Scientist: The target is the bacterial hydrogenase maturation factor HypA: MHEASITESLLSLALEKATEAQAKKIISINLVVGELSGVVGDCVQFYFDAISRGTIADGAKLCFETKPTQIRCRKCQSVFTPADHEWSCPQCHETSVEIVTGRECYMESIEVE

The starting antibody Fv, numbered sequentially along each chain, is: VH: QVQLQESGPGLVKPSETLSLTCTVSGFLVNYYMMHWVRQAPGKGLEWLGVIRYNGDTTYNTPFTSRLTISVDTSKNQFSLKLSSVTAADTAVYYCARSLIPYFDHWGQGTLVTVSS VL: EIVLTQSPDFQSVTPKEKVTITCRASQSLGSTLHWYQQKPDQSPKLLIKHASTLQSGIPSRFSGSGSGTDFTLTINSLEAEDAATYYCQQEHLFISTFGQGTKLEIK

Folding the sequences together gives this model.
């Protein structure tokens, strides 16, 4: 399960960051996720609650910041937000594009006591 | 590198208290769930108990009256005391860490023999 | 208390053969059952977590399956170094239990 593997990695990284801060408790974890990442926030929070229970991250809230999808035309280098169903370049109508943002999945910060 | 190392006397007399210490490195002992597991010669694994980040403990039912698990955060260690030992307590004792309800890192184990 | 019963207790096996070990729980576990390998005179090593997820560094010949009360560990093509004792384990409300173990020997 991809959510389980991602969530275990998040918990491990959060505990490492808490070590640097000499924390007593982790209160929240701030995550950046892209629209294309496939991450479902409620599923990650549910699994995180289960695996963190005996650690200083017990009861910590996951806070998600969603990054919108932006793509770049490979021909003209324009960066645009794709419309629904339409990923072709609005300037030159090329369909050869690359994803600039929208695949992110990383921990930005933690809040500790 | 995550490491766990058991230490303590290899020989304990009947009716006395078995006392072991687990020294950890690569992580802070009070951030994780920390466990003791033992294995009598030729027998299977037997979970003894756990101490959590907040100091709360849960012990396997047969051991609730004899077992104490404690943590010393200043030394990054946790310990086991098992009182009133008999020959049935002869075993290899392991310390182990869990992040989720499985044991991802184990110490090497230390044999404790209960004999006159 | 949740009891884990492994089968068989002991199996003598030929290299390259497929080996199957089972673990049955007295209550439903969903997928929260884990497998360990213990070679002689060594500490246990995590093989499989959450019924079917292979731990990093474990050879792909090992696989796990099952949910609820019935779980299986499979070694697809047994190698000589796989001679060991295998344990299943679960945790519920901070109480962990192990199966009694399954010892594999090489013929």
């Amino acid at each position: 399960m991809h959510e389980a593997s991602i969530t275990e990695s998040l918990l491990s990284l959060a505990l490492e960051k808490a070590t640097e801060a000499q924390a007593k408790k982790i209160i929240s974890i701030n995550l950046v996720v892209g629209e294309l990442s496939g991450v479902v926030g409620d599923c990650v929070q549910f699994y995180f609650d289960a695996i963190s229970r005996g650690t200083i991250a017990d009861g910590a809230k996951l806070c998600f910041e969603t990054k919108p999808t932006q793509i770049r035309c490979r021909k003209c280098q324009s960066v645009f937000t794709p419309a629904d169903h339409e990923w072709s370049c609005p300037q030159c109508h090329e369909t050869s594009v690359e994803i600039v943002t929208g695949r992110e999945c990383y921990m930005e910060s933690i809040e500790v006591e | 590198q995550v490491q766990l190392q058991e230490s303590g006397p290899g020989l304990v007399k009947p009716s006395e208290t078995l006392s072991l210490t687990c020294t950890v490195s690569g992580f802070l002992v009070n951030y994780y769930m920390m466990h003791w597991v033992r294995q009598a010669p030729g027998k299977g694994l037997e979970w003894l108990g756990v101490i959590r980040y907040n100091g709360d403990t849960t012990y396997n039912t047969p051991f609730t009256s004899r077992l104490t698990i404690s943590v010393d955060t200043s030394k990054n260690q946790f310990s086991l005391k098992l009182s009133s030992v008999t020959a049935a307590d002869t075993a290899v004792y392991y310390c182990a860490r869990s992040l989720i309800p499985y044991f991802d890192h184990w110490g090497q184990g230390t044999l404790v023999t209960v004999s006159s | 208390e949740i009891v884990l019963t492994q089968s068989p207790d002991f199996q003598s096996v030929t290299p390259k053969e497929k080996v199957t070990i089972t673990c049955r729980a007295s209550q439903s576990l969903g997928s929260t059952l884990h497998w360990y390998q213990q070679k002689p005179d060594q500490s246990p090593k995590l093989l499989i977590k959450h019924a079917s997820t292979l731990q990093s560094g474990i050879p792909s010949r090992f696989s796990g399956s099952g949910s609820g009360t019935d779980f299986t560990l499979t070694i697809n093509s047994l190698e000589a170094e796989d001679a060991a004792t295998y344990y299943c384990q679960q945790e519920h409300l901070f109480i962990s239990t192990f199966g009694q173990g399954t010892k594999l020997e090489i013929k």

Colleague: All structures and binding outcomes here are computed predictions, with no experimental measurements behind them.

Scientist: The first round is heavy-chain Tyr53→Lys, in CDR-H2. What does the tyrosine touch, and what happens?

Colleague: It lies against target Lys25, Gly54, Thr55, Ile56 and Asp58, with a backbone-to-backbone hydrogen bond to Gly54. The variant is a far poorer predicted binder than the start. No reliable pose emerges, possibly because flexible lysine cannot replace the ring's broad surface and brings positive charge near target Lys25.

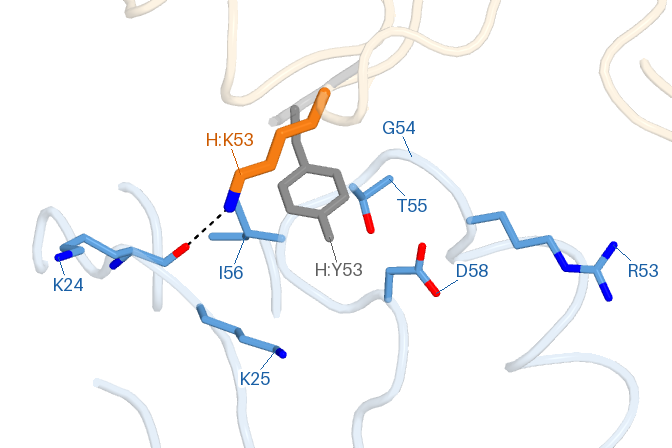
Heavy-chain Tyr53→Lys near target Lys25, Gly54 and Asp58, with the old side chain gray, the new one orange and target residues blue. Here and below, any dashes link polar atoms that lie close in one sampled model; the text goes by what most predictions agree on, which may be fewer bonds.

Scientist: What about heavy-chain Tyr31→Phe, in CDR-H1?

Colleague: This tyrosine contacts target Ala18, Thr19 and Ile56. Its hydroxyl hydrogen-bonds to the backbone of Ala18 and Ala23, while its own backbone bonds to that of Ile56. Phenylalanine gives a much poorer predicted binder that cannot be placed confidently. Only the hydroxyl is removed, suggesting that its bonds help anchor the loop.

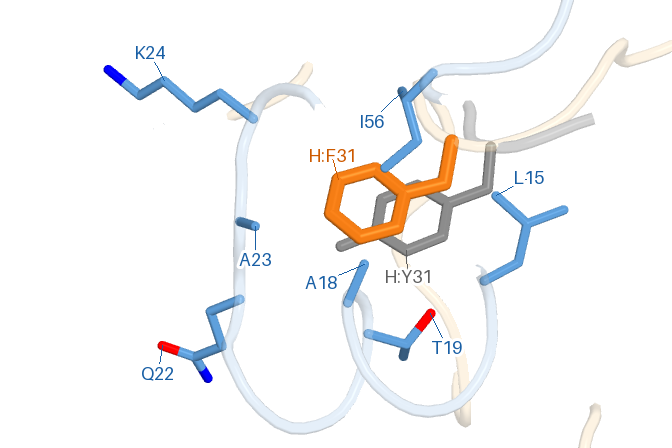
Heavy-chain Tyr31→Phe beside target Ala18, Thr19, Ala23 and Ile56.

Scientist: And light-chain Phe94→Pro, in CDR-L3?

Colleague: The phenylalanine rests against target Arg53. With proline, the design is a far poorer predicted binder, and its pose is uncertain. Lost aromatic packing or a distorted loop could be responsible.

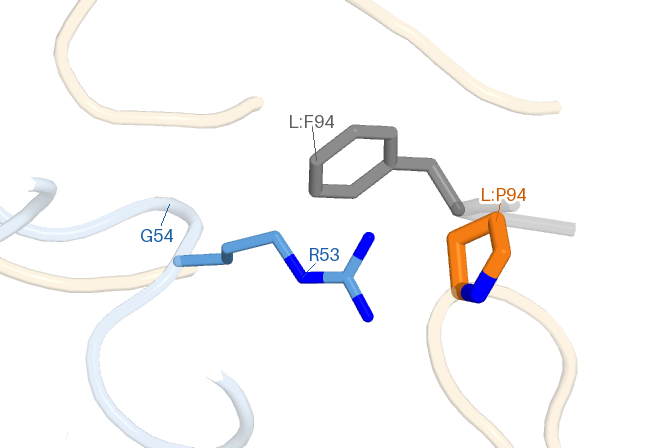
Light-chain Phe94→Pro near target Arg53 and Gly54.

Scientist: How does heavy-chain Tyr53→Phe fare?

Colleague: The tyrosine covers target Lys25 and the loop around Gly54. This too is a much poorer predicted binder, without a dependable pose. The hydroxyl appears to matter, although it has no identified hydrogen bond to the target.

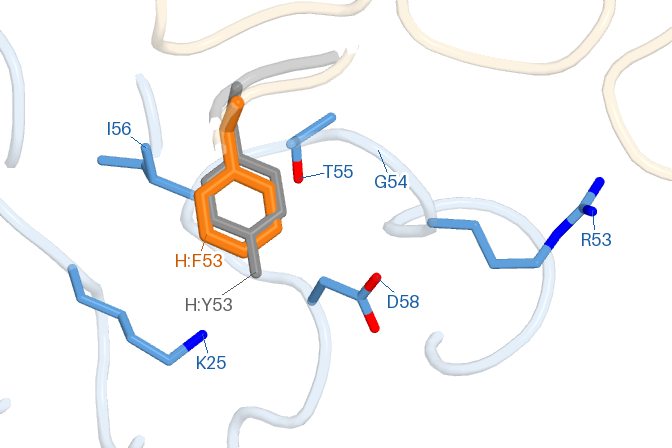
Heavy-chain Tyr53→Phe beside target Lys25, Gly54, Ile56 and Asp58.

Scientist: What comes of heavy-chain Ile100→Pro/Tyr102→Arg, in CDR-H3?

Colleague: Ile100 touches the target's helical residues Glu8 and Ile51, and Tyr102 hydrogen-bonds to Glu8. The pair makes a better predicted binder and becomes the working design. Proline only grazes target Ala50, Ile51, Arg53 and Thr55, while arginine lies against Glu8 and forms a salt bridge with it. Charge pairing and a stiffer loop may both help, but this round cannot separate them.

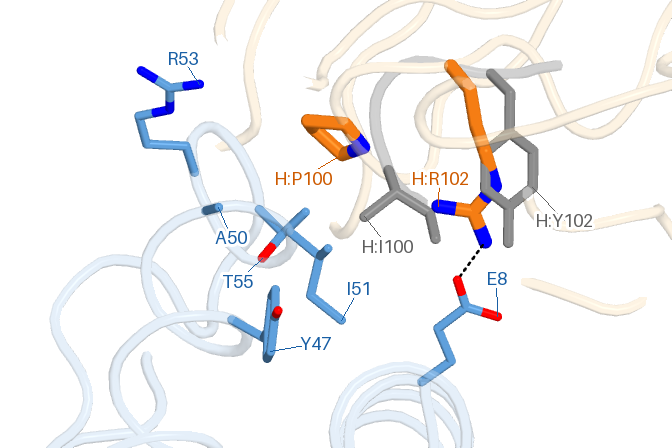
Heavy-chain Ile100→Pro/Tyr102→Arg with target Glu8, Ala50, Ile51, Arg53 and Thr55.

Scientist: On that background, what does heavy-chain Tyr53→Phe do?

Colleague: Here the tyrosine contacts target Lys25, Gly54, Thr55 and Ile56, keeping its backbone bond to Gly54. The result is a far poorer predicted binder than the working design. Phenylalanine preserves all those contacts, so they do not explain the loss.

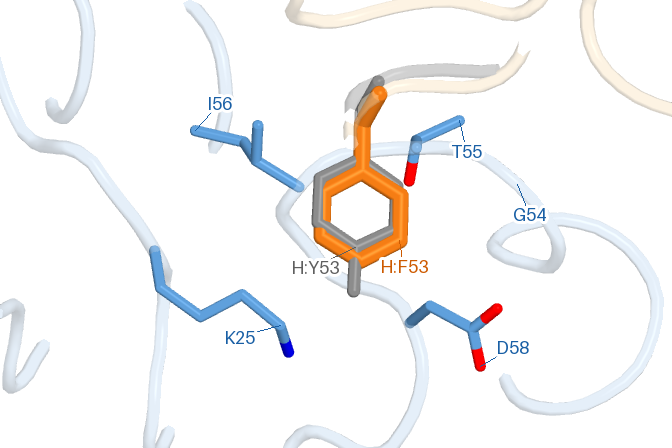
Heavy-chain Tyr53→Phe with target Lys25, Gly54, Thr55 and Ile56.

Scientist: And heavy-chain Tyr53→Phe/Pro100→Phe together?

Colleague: Tyr53 sits on the target's Gly54 loop, and Pro100 brushes the area around target Ile51. Replacing both yields a much poorer predicted binder with no trustworthy pose. The edit at 53 is already damaging alone, so the effect at 100 remains unclear.

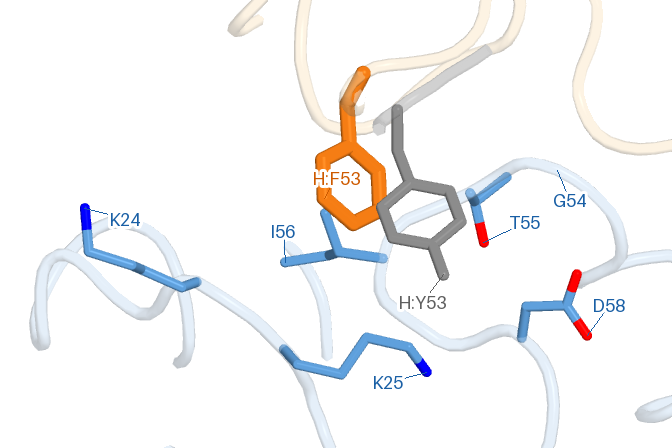
Heavy-chain Tyr53→Phe near target Lys25 and Gly54, with the variant laid onto the earlier design's pose.

Scientist: What happens with heavy-chain Leu99→Arg, in CDR-H3?

Colleague: The leucine meets Leu11 on a target helix. Arginine leaves a far poorer predicted binder, whose placement is unresolved. A charged group probably suits this hydrophobic contact badly, even with target Glu8 nearby.

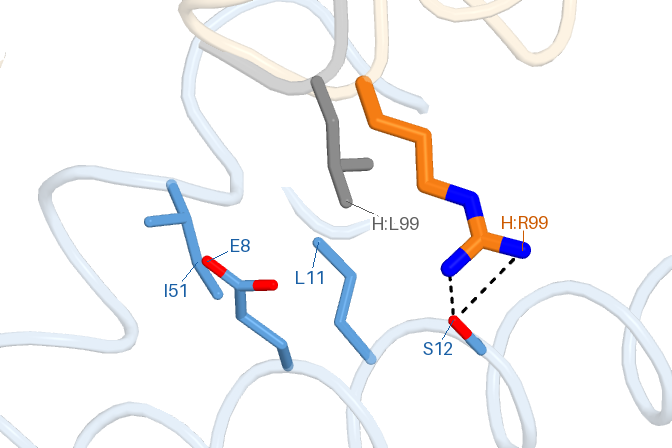
Heavy-chain Leu99→Arg among target Glu8, Leu11, Ser12 and Ile51.

Scientist: How about heavy-chain Tyr32→Asn/Tyr53→Gly?

Colleague: Tyr32, in CDR-H1, leans on target Leu15, while Tyr53 covers target Lys25 and the Gly54 loop. The variant is a much poorer predicted binder and lacks a reliable pose. Removing both rings likely strips away packing surface, though neither edit's share can be assigned.

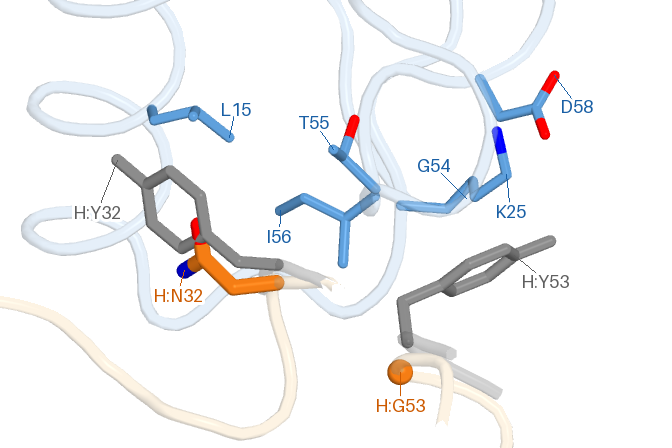
Heavy-chain Tyr32→Asn/Tyr53→Gly laid onto the earlier design's pose, near target Leu15, Lys25 and Gly54.

Scientist: What does heavy-chain Tyr31→Ile change?

Colleague: In the working design, the tyrosine touches target Leu15, Ala18, Thr19 and Ile56, and its hydroxyl bonds to the Ala18 and Ala23 backbone. Isoleucine makes a far poorer predicted binder. The packing and the backbone bond to Ile56 survive, and heavy-chain Leu28 and Pro100 gain packing against target Gln22 and Thr55, respectively. The side-chain hydrogen bonds vanish, however, and extra packing apparently cannot compensate.

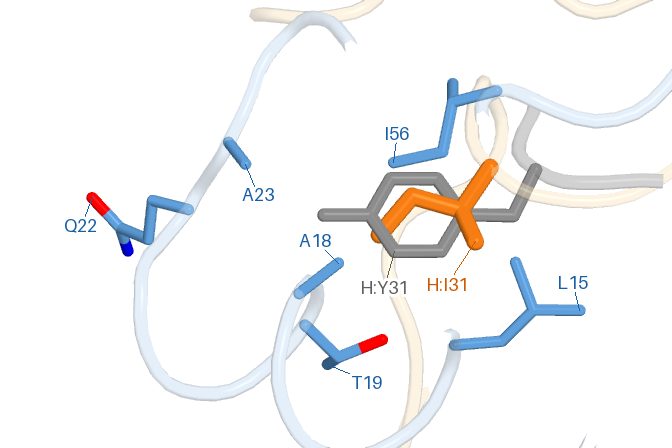
Heavy-chain Tyr31→Ile with target Leu15, Ala18, Ala23 and Ile56.

Scientist: And heavy-chain Tyr53→Met?

Colleague: The ring lies across target Lys25 and Gly54 through Ile56. A much poorer predicted binder results, with no convincing pose. Together with the other replacements here, this suggests that neither hydrophobic bulk nor an aromatic ring alone reproduces what tyrosine provides.

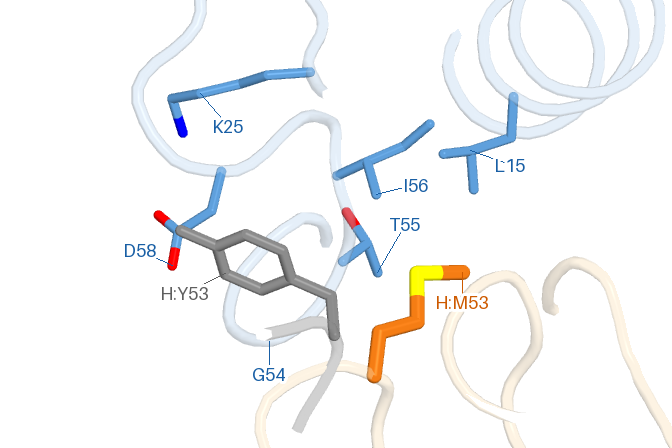
Heavy-chain Tyr53→Met beside target Lys25, Gly54, Thr55 and Ile56.

Scientist: Where does heavy-chain Pro100→Thr lead?

Colleague: Proline makes only glancing contact with target Ala50, Ile51, Arg53 and Thr55. The threonine version is a poorer predicted binder. It does settle against Ile51, so proline's value may lie in shaping the loop more than in touching the target.

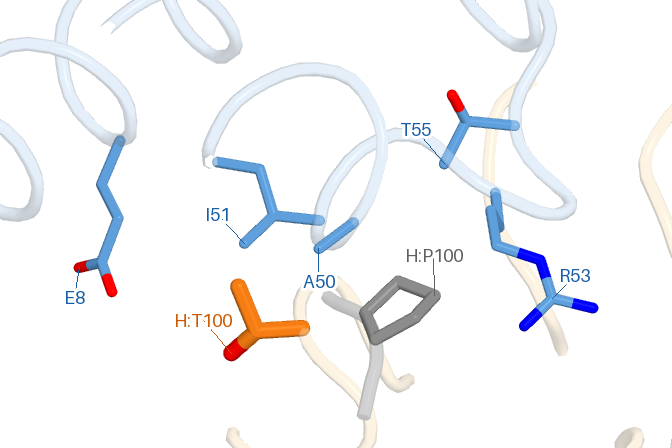
Heavy-chain Pro100→Thr near target Ala50, Ile51, Arg53 and Thr55.

Scientist: What about heavy-chain Arg52→Lys/Arg102→Lys?

Colleague: Arg52, in CDR-H2, contacts target Gly54, and Arg102 has both packing and a salt bridge with target Glu8. The variant is a comparable predicted binder, and the working design keeps its arginines. Lys52 still meets Gly54, and Lys102 retains the salt bridge without the packing. Positive charge may therefore matter more than exact shape at 102.

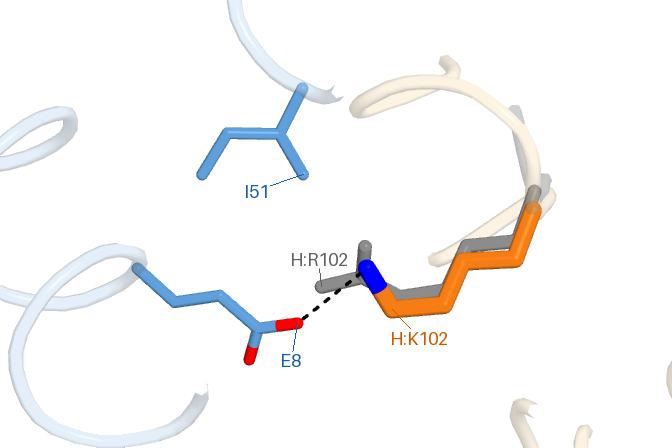
Heavy-chain Arg102→Lys with target Glu8 and Ile51.

Scientist: How does heavy-chain Pro100→Gln turn out?

Colleague: The proline skims the target around Ile51 and Thr55. Glutamine produces a far poorer predicted binder that cannot be reliably positioned. It may loosen the loop while putting a polar amide beside hydrophobic target residues.

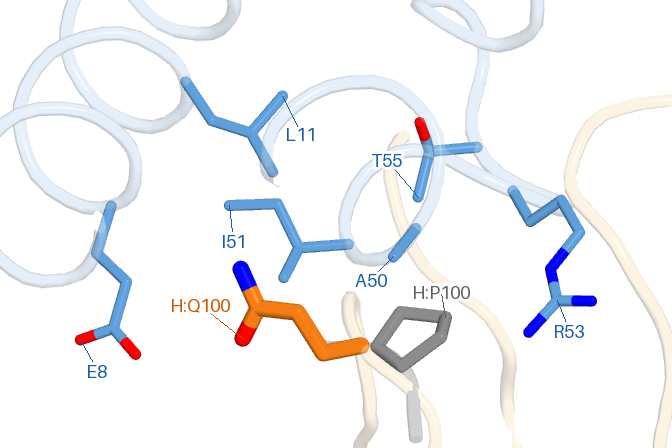
Heavy-chain Pro100→Gln laid onto the earlier design's pose, near target Glu8, Leu11 and Ile51.

Scientist: And heavy-chain Tyr31→His?

Colleague: The tyrosine contacts target Leu15, Ala18, Thr19 and Ile56, with hydroxyl bonds to the Ala18 and Ala23 backbone. Histidine gives a better predicted binder and joins the working design. It keeps the packing on Ala18 and Ile56, the side-chain bond to Ala23 and the backbone bond to Ile56, while heavy-chain Pro100 settles against target Thr55. Unlike phenylalanine or isoleucine, histidine has a side chain that can hydrogen-bond, which probably explains why it fits. Its reduced contacts do not show why it surpasses tyrosine.

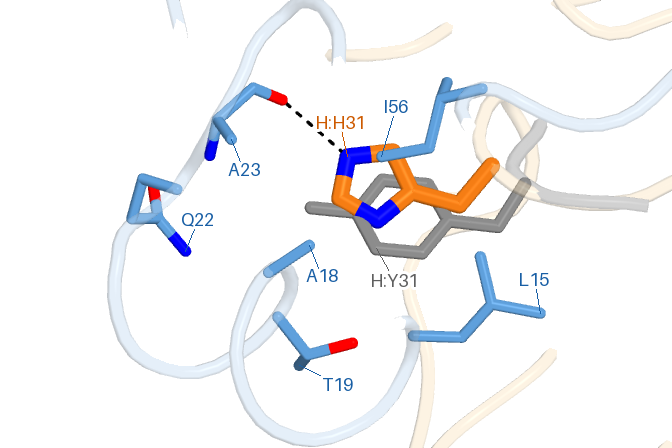
Heavy-chain Tyr31→His beside target Ala18, Ala23 and Ile56.

Scientist: With histidine in place, what does heavy-chain Pro100→Val do?

Colleague: Proline now rests on target Thr55. With valine, the design is a poorer predicted binder. The side chain contacts target Glu8 and Ile51 instead, and as with threonine, that packing seems not to make up for losing proline's backbone constraint.

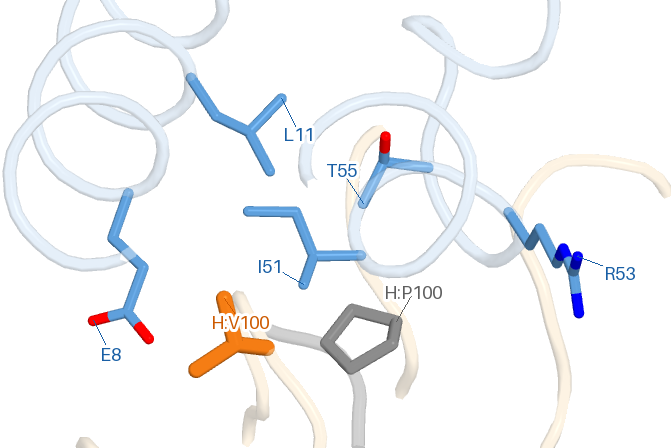
Heavy-chain Pro100→Val among target Glu8, Ile51 and Thr55.

Scientist: What follows from heavy-chain His31→Phe?

Colleague: Histidine touches target Ala18 and Ile56 and bonds to the Ala23 backbone. The edit makes a much poorer predicted binder. Phenylalanine keeps the packing and the Ile56 backbone bond and adds contact with Thr19, but the Ala23 bond disappears, as does heavy-chain Pro100's packing against target Thr55. This again points to the side-chain hydrogen bond.

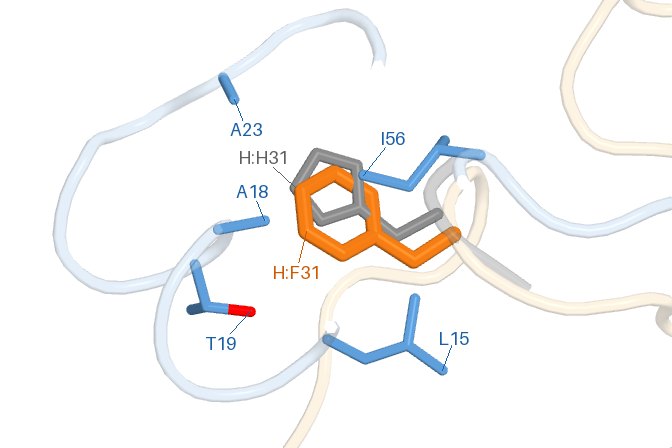
Heavy-chain His31→Phe with target Ala18, Thr19, Ala23 and Ile56.

Scientist: How about light-chain Ser96→Trp, in CDR-L3?

Colleague: The serine has no persistent contact with the target. Tryptophan yields a better predicted binder and enters the working design. It has no persistent contact either, but light-chain Glu91 gains a salt bridge to target Arg53, while heavy-chain Pro100 loses its packing against target Thr55. The benefit is probably indirect, perhaps through the bulky ring repositioning neighboring loops.

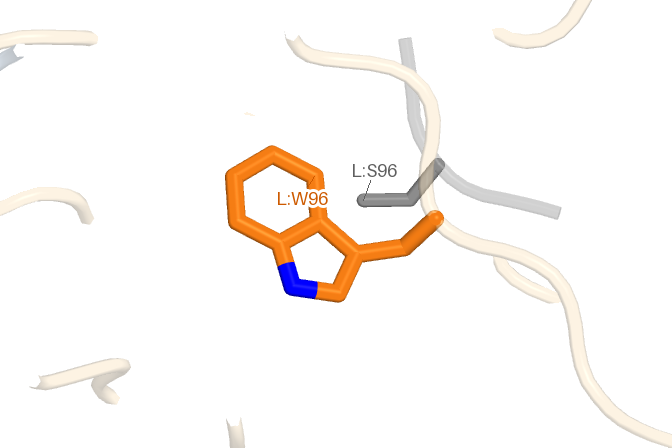
Light-chain Ser96→Trp, with no target residue close enough to be drawn.

Scientist: Which design is best overall?

Colleague: The one with heavy-chain Tyr31→His/Ile100→Pro/Tyr102→Arg and light-chain Ser96→Trp. It is a far better predicted binder than the start, with a confidently modelled interface.

Its sequence is: VH: QVQLQESGPGLVKPSETLSLTCTVSGFLVNHYMMHWVRQAPGKGLEWLGVIRYNGDTTYNTPFTSRLTISVDTSKNQFSLKLSSVTAADTAVYYCARSLPPRFDHWGQGTLVTVSS VL: EIVLTQSPDFQSVTPKEKVTITCRASQSLGSTLHWYQQKPDQSPKLLIKHASTLQSGIPSRFSGSGSGTDFTLTINSLEAEDAATYYCQQEHLFIWTFGQGTKLEIK

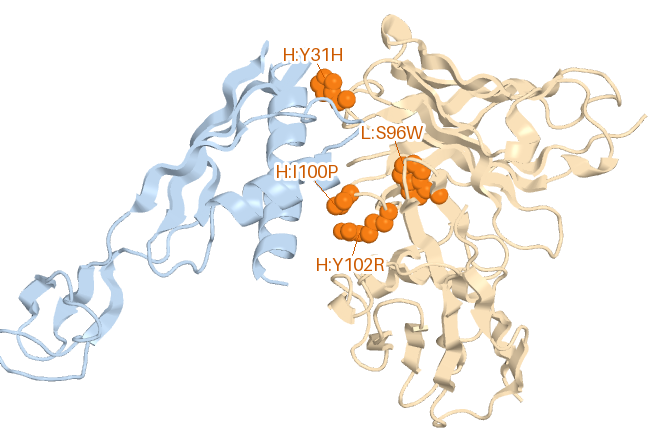
The whole final complex, with the target pale blue, the binder pale orange and side chains that differ from the start as orange spheres.

Scientist: So what does this target want from a binder?

Colleague: Along the target's loops, the predictions favor a hydrogen-bonding ring at heavy-chain 31, histidine ahead of tyrosine, reaching the target's Ala23 backbone. They also favor tyrosine at heavy-chain 53, spread over target Lys25 and Gly54 through Ile56.

On the helices, they favor hydrophobic cover for target Leu11 and Leu15, supplied by heavy-chain Leu99 and Tyr32, although Tyr32 is never edited alone. Proline is preferred at heavy-chain 100, alongside a positive residue at 102 facing target Glu8, which light-chain Lys49 and His50 also engage. Around target Arg53, the favored arrangement has light-chain Phe94 providing packing and Glu91 a salt bridge, with Trp96 apparently helping indirectly.

The predictions disfavor losing the side-chain hydrogen bond at heavy-chain 31, replacing heavy-chain Tyr53 even with phenylalanine, and putting arginine at heavy-chain 99 or proline at light-chain 94. They also disfavor trading heavy-chain Pro100 for threonine, valine or especially glutamine.